# Antibody substitutions against a BetI-type repressor domain

The target was the BetI-type transcriptional repressor C-terminal domain-containing protein from Actinomycetes.

Target sequence (residues cited without a prefix): MRGLTGRRAVDALQSLLEELLPIDEERRVETIVLLEFIVAARTKPVFRPVTEQMAGDMRQVVTDALRGLAVLEPREQTALLTAIIEGLSLDAVTPNGSLGVERLRRTLRAHIRSLLV

Starting Fv (heavy chain H: and light chain L:, each numbered sequentially): VH: DVQLQESGPSLVKPSQTLSLTCSVTGDTKGSSRLSWIRKFPGNRLEYMGFVRILGSKYYNPSLKSRISITRDTSKNQYYLDLNSVTTEDTATYYCANKNFDYWGQGTLVTVSA VL: DIVLTQSPATLSVTPGNSVSLSCRASQSVFIFLHWYQQKSHESPRLLIKYASIPVSGIPSRFSGSGSGTDFTLSINSVETEDFGMYFCQQVLGRSRTFGGGTKLEIK

Structure prediction before any mutation:
């Protein structure tokens, strides 16, 4: 919202957040591996550092994006947006998931627009 | 306290491969991403690309056919390979973490016959 | 491809005076712009992240402003330690391009 409105803000935020999504083959493989590490880290400490680094990266990206938007309740909105990104990623890489890349992008865009209204 | 340090040869002949290592030490093992940047004579900075901790990469299109950025998570080391160098690749090479708040000291690589 | 144009290329200033350095992007980068200082024989030092957020430990005389395509780094009451190169960098896209730099030198 600081000097940005409407379409430009949506486009910029979407571009930033797509780095965290499985929208190409390398990011898809990374997402699958990360999900495996997250599960393993529950019982095997050797996997915790990588999962913590990736989680910290996601939180930082989301926090900075929301700070640029000056949203109300940024802690709660960070948690919500993080959960949405995680859910979109899981659905996109799960064999029984329904999201291809284009639908994943549209779903993210719809949510971003709702934050700006 | 995070420290990054570049290492590798200071002189490379034209047509050879420039190979550098970035070693990461300290309490924070770096971010989820490690970037390579170079500074040419004349103070121009060029972003070369990154690798994320789980292997995804970005390469500057101007370098895409010649560049490789990789990592070894067990050693906290990151590698830059630049193939088929020319004298125009003479620069100081830096590594930096995801947030660009920690940089290595830089290593000057001269490409000369 | 996002091009960042910094102006002026060189800025001469007497210590104690204030200056402003400009960075213009060829297309909107929202707030995703960083500012760096680089002194001779040193690595770049991040000063301002996301257009306006100072990095912890940076002197309060440094401030950043702008969004979209036009960005400004302001230094109030320049000190002798501030002389050197200043760069902007866009961090919206994966390309992470840098501006050409402004040299701040003693008048």
């Amino acid at each position: 919202m600081r000097g940005l409105t409407g379409r430009r803000a949506v486009d910029a935020l979407q571009s930033l957040l797509e780095e965290l999504l499985p929208i190409d083959e390398e990011r898809r493989v990374e997402t699958i591996v990360l999900l495996e590490f997250i599960v393993a880290a529950r019982t095997k400490p050797v996997f915790r550092p990588v999962t913590e680094q990736m989680a910290g990266d996601m939180r930082q990206v989301v926090t900075d994006a929301l700070r640029g938007l000056a949203v109300l309740e940024p802690r709660e909105q960070t948690a919500l947006l993080t959960a949405i990104i995680e859910g979109l990623s899981l659905d996109a890489v799960t064999p029984n998931g329904s999201l291809g890349v284009e639908r994943l992008r549209r779903t993210l865009r719809a949510h971003i627009r709702s934050l700006l209204v | 306290d995070v420290q990054l340090q570049e290492s590798g040869p200071s002189l490379v002949k034209p047509s050879q491969t420039l190979s550098l290592t970035c070693s990461v030490t300290g309490d924070t093992k770096g971010s989820s991403r490690l970037s390579w940047i170079r500074k040419f004579p004349g103070n121009r900075l060029e972003y070369m690309g990154f690798v994320r901790i789980l292997g995804s990469k970005y390469y500057n299109p101007s370098l895409k056919s010649r560049i490789s950025i990789t990592r070894d998570t067990s050693k906290n080391q990151y590698y830059l390979d630049l193939n088929s160098v020319t004298t125009e690749d003479t620069a100081t090479y830096y590594c930096a973490n995801k947030n660009f708040d920690y940089w290595g000291q830089g290593t000057l690589v001269t490409v000369s016959a | 491809d996002i091009v960042l144009t910094q102006s002026p290329a060189t800025l001469s200033v007497t210590p104690g005076n204030s200056v402003s350095l400009s960075c213009r992007a060829s297309q909107s980068v929202f707030i995703f712009l960083h500012w760096y200082q680089q002194k001779s024989h040193e690595s770049p030092r991040l000063l301002i992240k996301y257009a306006s957020i100072p990095v912890s430990g940076i002197p309060s005389r440094f401030s950043g402003s702008g969004s979209g395509t036009d960005f400004t780094l302001s230094i109030n009451s320049v000190e002798t330690e501030d002389f050197g190169m200043y760069f902007c960098q866009q961090v919206l896209g994966r390309s992470r391009t840098f501006g050409g730099g402004t040299k701040l030198e003693i008048k």

All structures and binding effects described here are computed predictions, not experimental findings.

## 1. H:K98R

H:K98R, in CDR-H3, was predicted to strengthen the interaction with the target greatly. Lysine had rested against D57 and formed a salt bridge with it. Arginine kept the bridge and reached Q60, while L:R94 gained contact with E19. Its longer reach may have helped, although these modest changes did not fully explain so large an effect. The variant became the baseline.

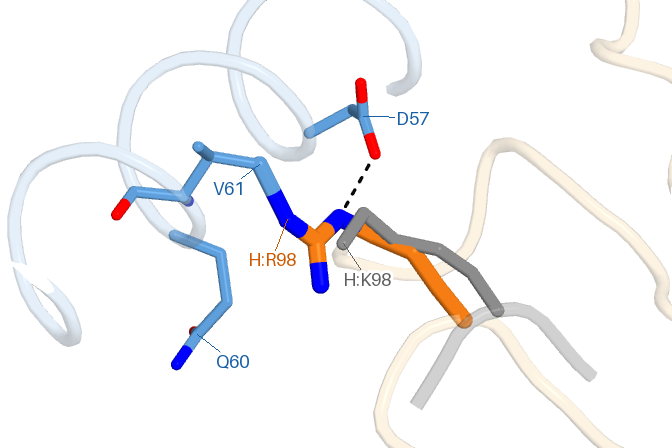
H:K98R near D57, Q60 and V61, with the old side chain gray, the new one orange and target residues blue. Only one of the repeated predictions is pictured each time, with dashes for its possible hydrogen bonds; the description keeps to bonds found in a majority of the models.

## 2. H:R98I and L:I53L

Predicted binding by the H:R98I, L:I53L variant surpassed that of the baseline. H:I98 traded the salt bridge and Q60 contact for packing against D57 and V61. In CDR-L2, L:L53 met D64 and R67, where isoleucine had made no lasting contact. D57 also lost salt bridges to H:R33 and H:R52 but gained backbone hydrogen bonds with H:G30 and H:S32, suggesting that it did not require a charged partner. Both substitutions were retained, their separate contributions unknown.

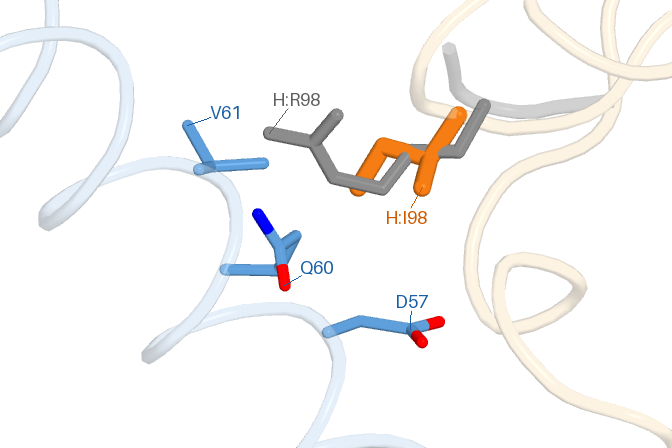
H:R98I beside D57, Q60 and V61.

## 3. H:I53L

In the H:I53L variant, modelled recognition of the target was poorer. This CDR-H2 residue kept its contacts with V50 and M54 and added Q53. Despite some gains nearby, however, H:L54 lost F37, L:F30 lost A12 and L:F32 lost L16. Moving the side-chain branch may have shifted the Fv enough to loosen hydrophobic packing in both chains. The baseline kept isoleucine.

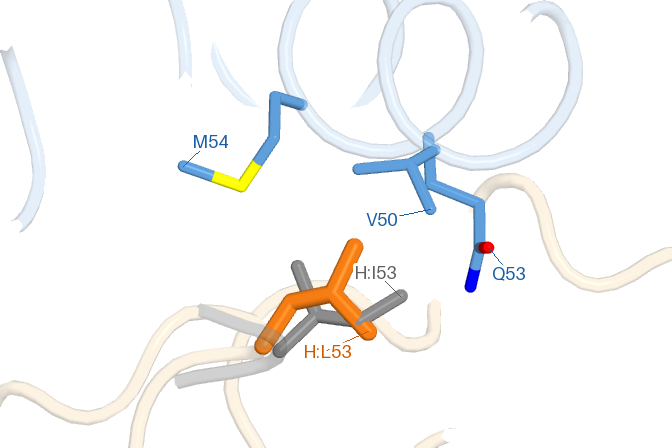
H:I53L with V50, Q53 and M54.

## 4. H:R52Y, H:K57P and L:I31E

Following H:R52Y, H:K57P and L:I31E, the complex showed severely impaired predicted binding. Previously, H:R52 had formed a salt bridge with E30, the H:K57 backbone had hydrogen-bonded to E26, and L:I31 had lain against G68 and L69. The variant could not be placed reliably, so its contacts were unknown. Loss of a positive charge, proline's missing amide hydrogen or a carboxylate beside nonpolar residues could each have contributed. None was adopted.

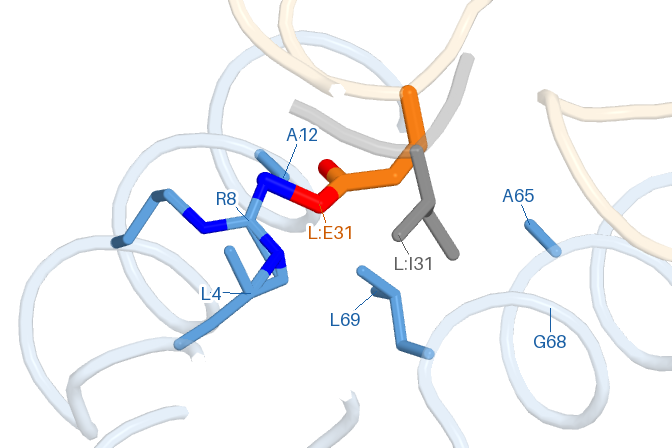
L:I31E amid target residues including A65, G68 and L69.

## 5. H:S56I, L:S28V and L:L92I

Computed binding strength for the H:S56I, L:S28V, L:L92I variant seemed level with the baseline. H:I56 exchanged serine's hydrogen bonds to E30 for packing along E26, R27 and E30, and the H:K57 bond to E26 disappeared. L:V28 made firmer contact with R8, while L:I92 met A12 as leucine had. Added packing may have offset the lost hydrogen bonds. The baseline was unchanged.

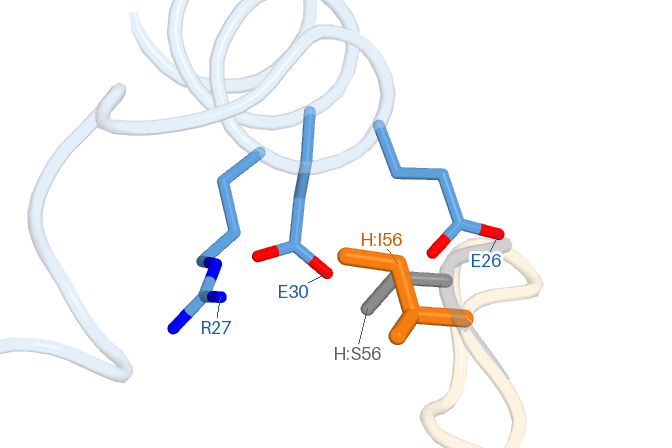
H:S56I alongside E26, R27 and E30.

## 6. H:R33Q, L:F32W and L:R96K

Together, H:R33Q, L:F32W and L:R96K were predicted to strengthen the interaction. In CDR-L1, tryptophan preserved phenylalanine's contacts with A12 and L16, extended to A65, and hydrogen-bonded to S15 and the A12 backbone. L:F30 gained D11 and S15, and L:R94 gained a salt bridge to E26. H:R33 had only grazed E19, and neither H:Q33 nor either residue at L:96 engaged the target consistently. The larger indole ring, with its hydrogen-bond donor, was the likeliest contributor, though it was not tested alone. All three substitutions entered the baseline.

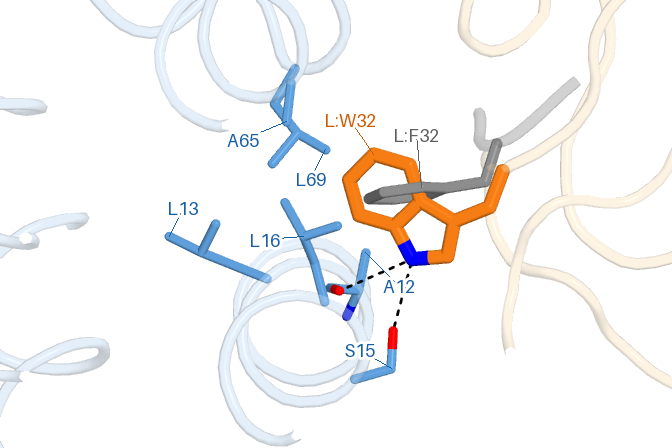
L:F32W among A12, L13, S15, L16, A65 and L69.

## 7. H:R52K, H:L54Y and L:F30N

Predicted binding by the H:R52K, H:L54Y, L:F30N variant trailed that of the baseline. H:K52 preserved the E30 salt bridge. H:Y54 hydrogen-bonded to E30 and still met F37 and M54, but gave up V33 and L34. L:N30 kept A12 and hydrogen-bonded to S15 while losing D11, and the salt bridge from L:R94 to E19 also disappeared. The new polar bonds may have been poor compensation for the lost packing. The variant was set aside.

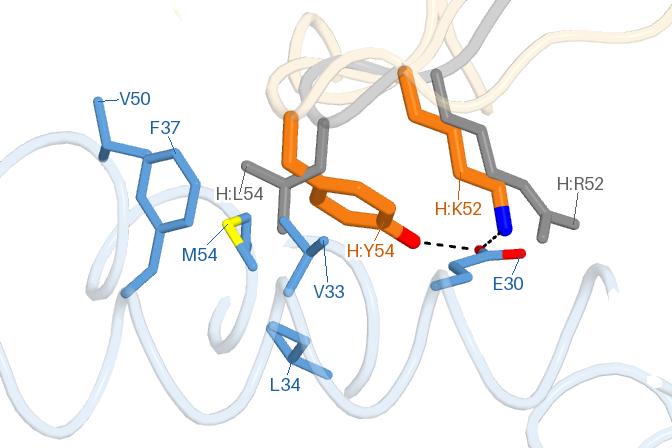
H:L54Y and H:R52K near E30, V33, L34, F37, V50 and M54.

## 8. H:L54I, H:S56T and L:I31Q

In the H:L54I, H:S56T, L:I31Q variant, modelled recognition was better. H:I54 covered the same hydrophobic patch as leucine: V33, L34, F37 and M54. H:T56 lay against E30 and V33, giving up serine's E26 contact and hydrogen bond to E30. L:Q31 kept L69 but released G68, while L:W32 gained L69 and H:S32 gained Q53. The β-branched residues may have fitted the patch more snugly, but no substitution could be credited individually. This became the baseline.

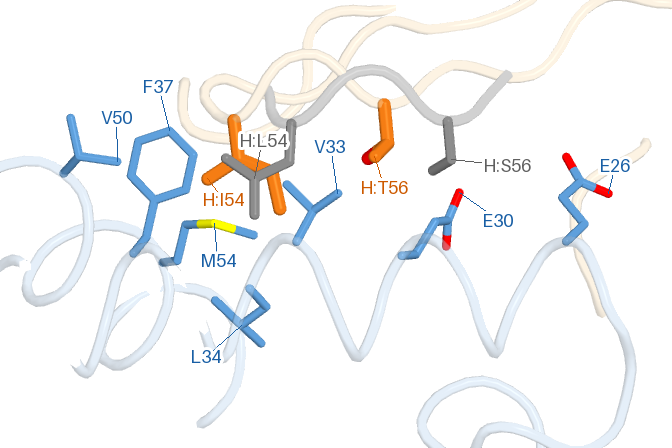
H:L54I and H:S56T with target residues including E30, V33, L34, F37 and M54.

## 9. L:L92V

Following L:L92V, the complex showed essentially unchanged predicted binding. In CDR-L3, leucine had only brushed S15, and valine was similarly marginal at E19. The position apparently contributed little, consistent with the tolerance of isoleucine in variant 5. Leucine was kept.

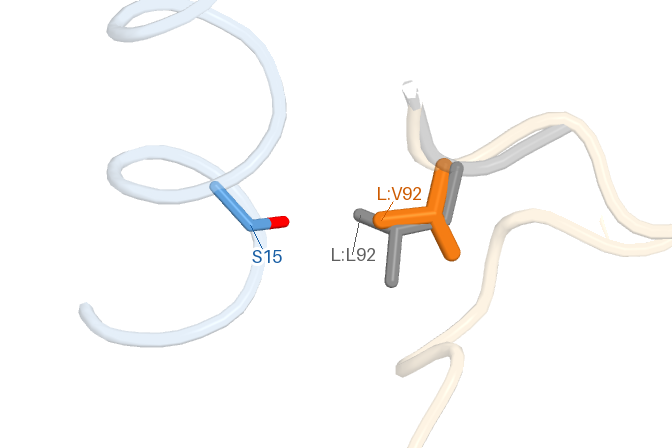
L:L92V next to S15.

## 10. H:N99Q

Computed binding strength for the H:N99Q variant seemed comparable to the baseline. Asparagine in CDR-H3 had made only glancing contact with Q60 and V61, whereas the longer glutamine rested on V61 and hydrogen-bonded to D64. The new bond brought no evident benefit, perhaps because it merely replaced bonds to water. The substitution was not carried forward.

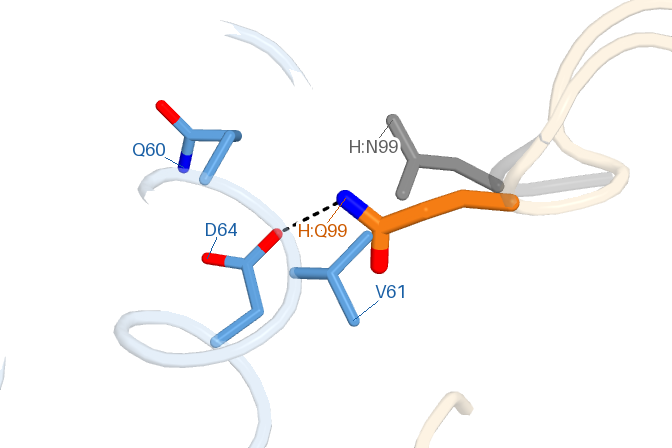
H:N99Q facing Q60, V61 and D64.

## 11. H:I54L, H:I98R and L:W32L

The combination of H:I54L, H:I98R and L:W32L was predicted to weaken the interaction greatly. H:L54 added E30 and V50, and H:R98 restored its salt bridge to D57. L:L32, however, retained only A12, losing L16, A65, L69 and tryptophan's hydrogen bonds. Backbone bonds from H:T28 to Q53 and from H:G30 and H:S32 to D57 also vanished. Since both heavy-chain residues had served in earlier baselines, removal of the aromatic ring was the leading suspect, though the CDR-H1 rearrangement may also have mattered. The baseline stood.

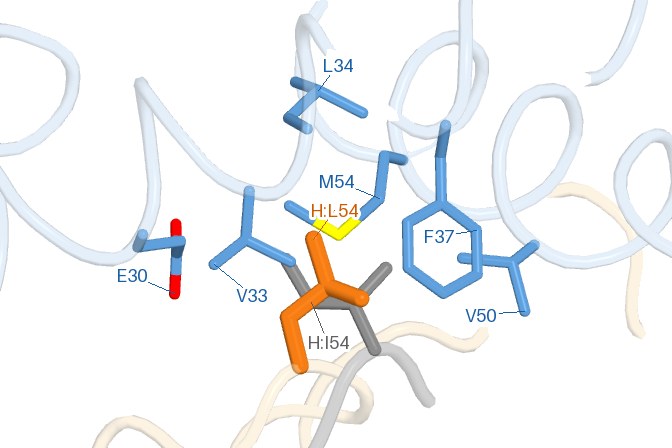
H:I54L against E30, V33, L34, F37, V50 and M54.

## 12. H:T28Q, H:I54M and L:R94H

Predicted binding by the H:T28Q, H:I54M, L:R94H variant fell below that of the baseline. H:Q28 preserved the backbone bond to Q53, and H:M54 met the same residues as isoleucine. The clearest change was in CDR-L3, where L:R94 had formed salt bridges with E19, E26 and E30 despite the nearby positive R27. Shorter and largely neutral, histidine offered only a hydrogen bond to E30 and contact with R27. Lost charge pairing was a plausible cause, although methionine's flexibility could also have carried a cost. None was retained.

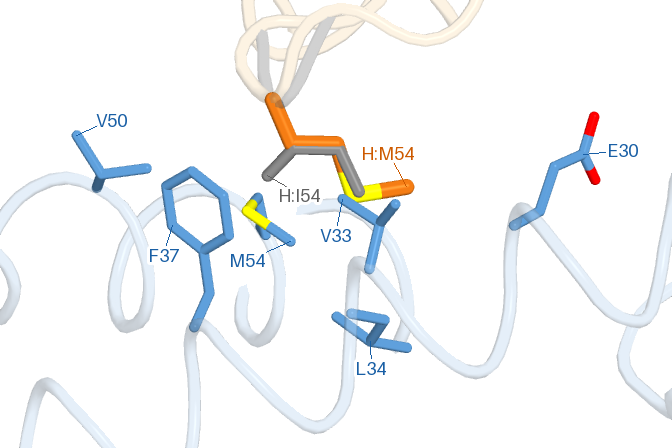
H:I54M surrounded by E30, V33, L34, F37, V50 and M54.

## 13. L:F30N, L:Y50R and L:R94W

In the L:F30N, L:Y50R, L:R94W variant, modelled recognition was far poorer. The substitutions removed the phenyl ring lying on D11, A12 and S15, the tyrosine against D64 and A65, and the arginine serving the glutamate cluster. No dependable binding geometry emerged, so the new contacts could not be assessed. The decline agreed with those of variants 7 and 12, which also altered L:F30 or L:R94, without isolating a cause. The baseline was kept.

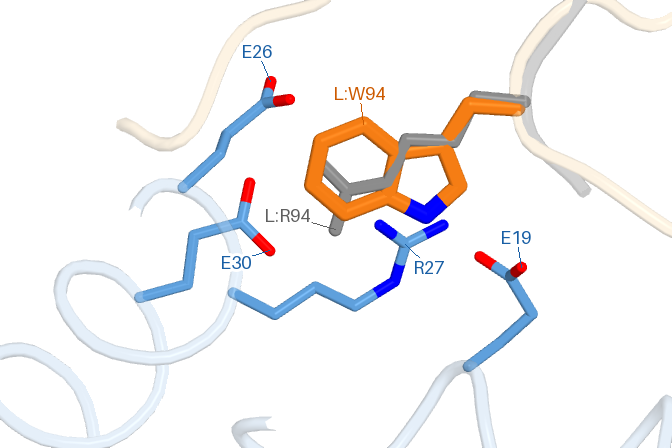
L:R94W near E19, E26, R27 and E30, with the variant superimposed on the earlier design's pose.

## 14. H:N99G and L:L92F

Following H:N99G and L:L92F, the complex showed impaired predicted binding. Glycine lost asparagine's faint contacts with Q60 and V61, while phenylalanine pressed more fully against S15 than leucine had. These small differences did not explain the result. Glycine may have loosened CDR-H3, or the ring may have crowded a site that tolerated aliphatic residues. Neither was adopted.

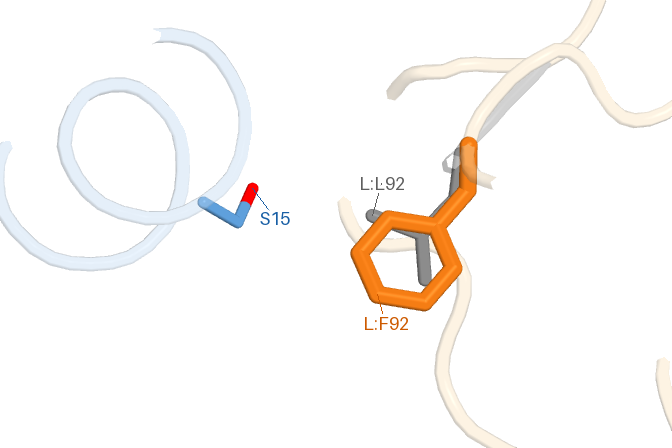
L:L92F beside S15.

## 15. H:S32I, H:N99T and L:G93P

Computed binding strength for the H:S32I, H:N99T, L:G93P variant seemed much lower than for the baseline. H:S32 had nestled against Q53, M54 and D57, bonding to D57 through both backbone and side chain. Isoleucine made no persistent contact, and the neighboring H:T28 and H:G30 backbone bonds were lost. H:T99 remained peripheral, and L:P93 gained firmer contact with E19. A bulky residue without a hydroxyl probably displaced CDR-H1, although proline's backbone constraint could have contributed. The variant was discarded.

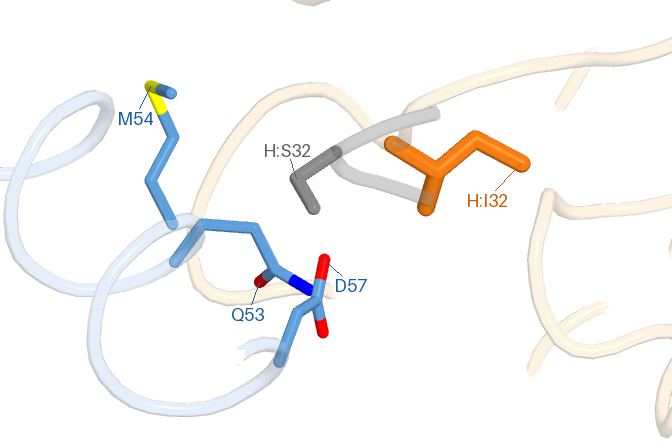
H:S32I by Q53, M54 and D57.

## The final design and the target's preferences

Variant 8 was the best overall, with a confidently modelled interface and far stronger predicted binding than the starting Fv. It carried H:R33Q, H:L54I, H:S56T, H:K98I, L:I31Q, L:F32W, L:I53L and L:R96K.

Final sequence: VH: DVQLQESGPSLVKPSQTLSLTCSVTGDTKGSSQLSWIRKFPGNRLEYMGFVRIIGTKYYNPSLKSRISITRDTSKNQYYLDLNSVTTEDTATYYCANINFDYWGQGTLVTVSA VL: DIVLTQSPATLSVTPGNSVSLSCRASQSVFQWLHWYQQKSHESPRLLIKYASLPVSGIPSRFSGSGSGTDFTLSINSVETEDFGMYFCQQVLGRSKTFGGGTKLEIK

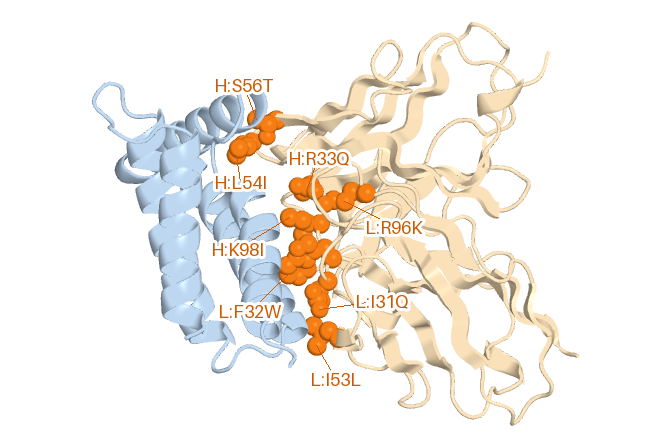
The final complex, with the target pale blue, the binder pale orange and side chains differing from the start as orange spheres.

The predictions favored nonpolar cover of two regions, although most preferences were inferred from combined substitutions. Branched aliphatic residues suited the V33, L34, F37, V50 and M54 patch, with H:I53 and H:I54 supported by H:T56. Aromatic residues suited the surface around A12, S15, L16, A65 and L69, particularly L:W32 beside L:F30. Nearby, L:Y50 and L:L53 lay against D64, which paired with the framework residue L:K49.

The acidic sites differed in their needs. E19, E26 and E30 were best served by positive side chains at L:94 and H:52. D57 accepted isoleucine at H:98, together with hydrogen bonds from the CDR-H1 backbone and the small, polar H:S32.

The predictions argued against leucine at H:53 and, less directly, against bulk at H:32, tyrosine at H:54, loss of the CDR-L1 aromatic rings and removal of the charge at L:94. Conservative changes at L:92 and H:99 offered no predicted gain, and extra contacts were of little value when established packing or hydrogen bonds were given up in exchange.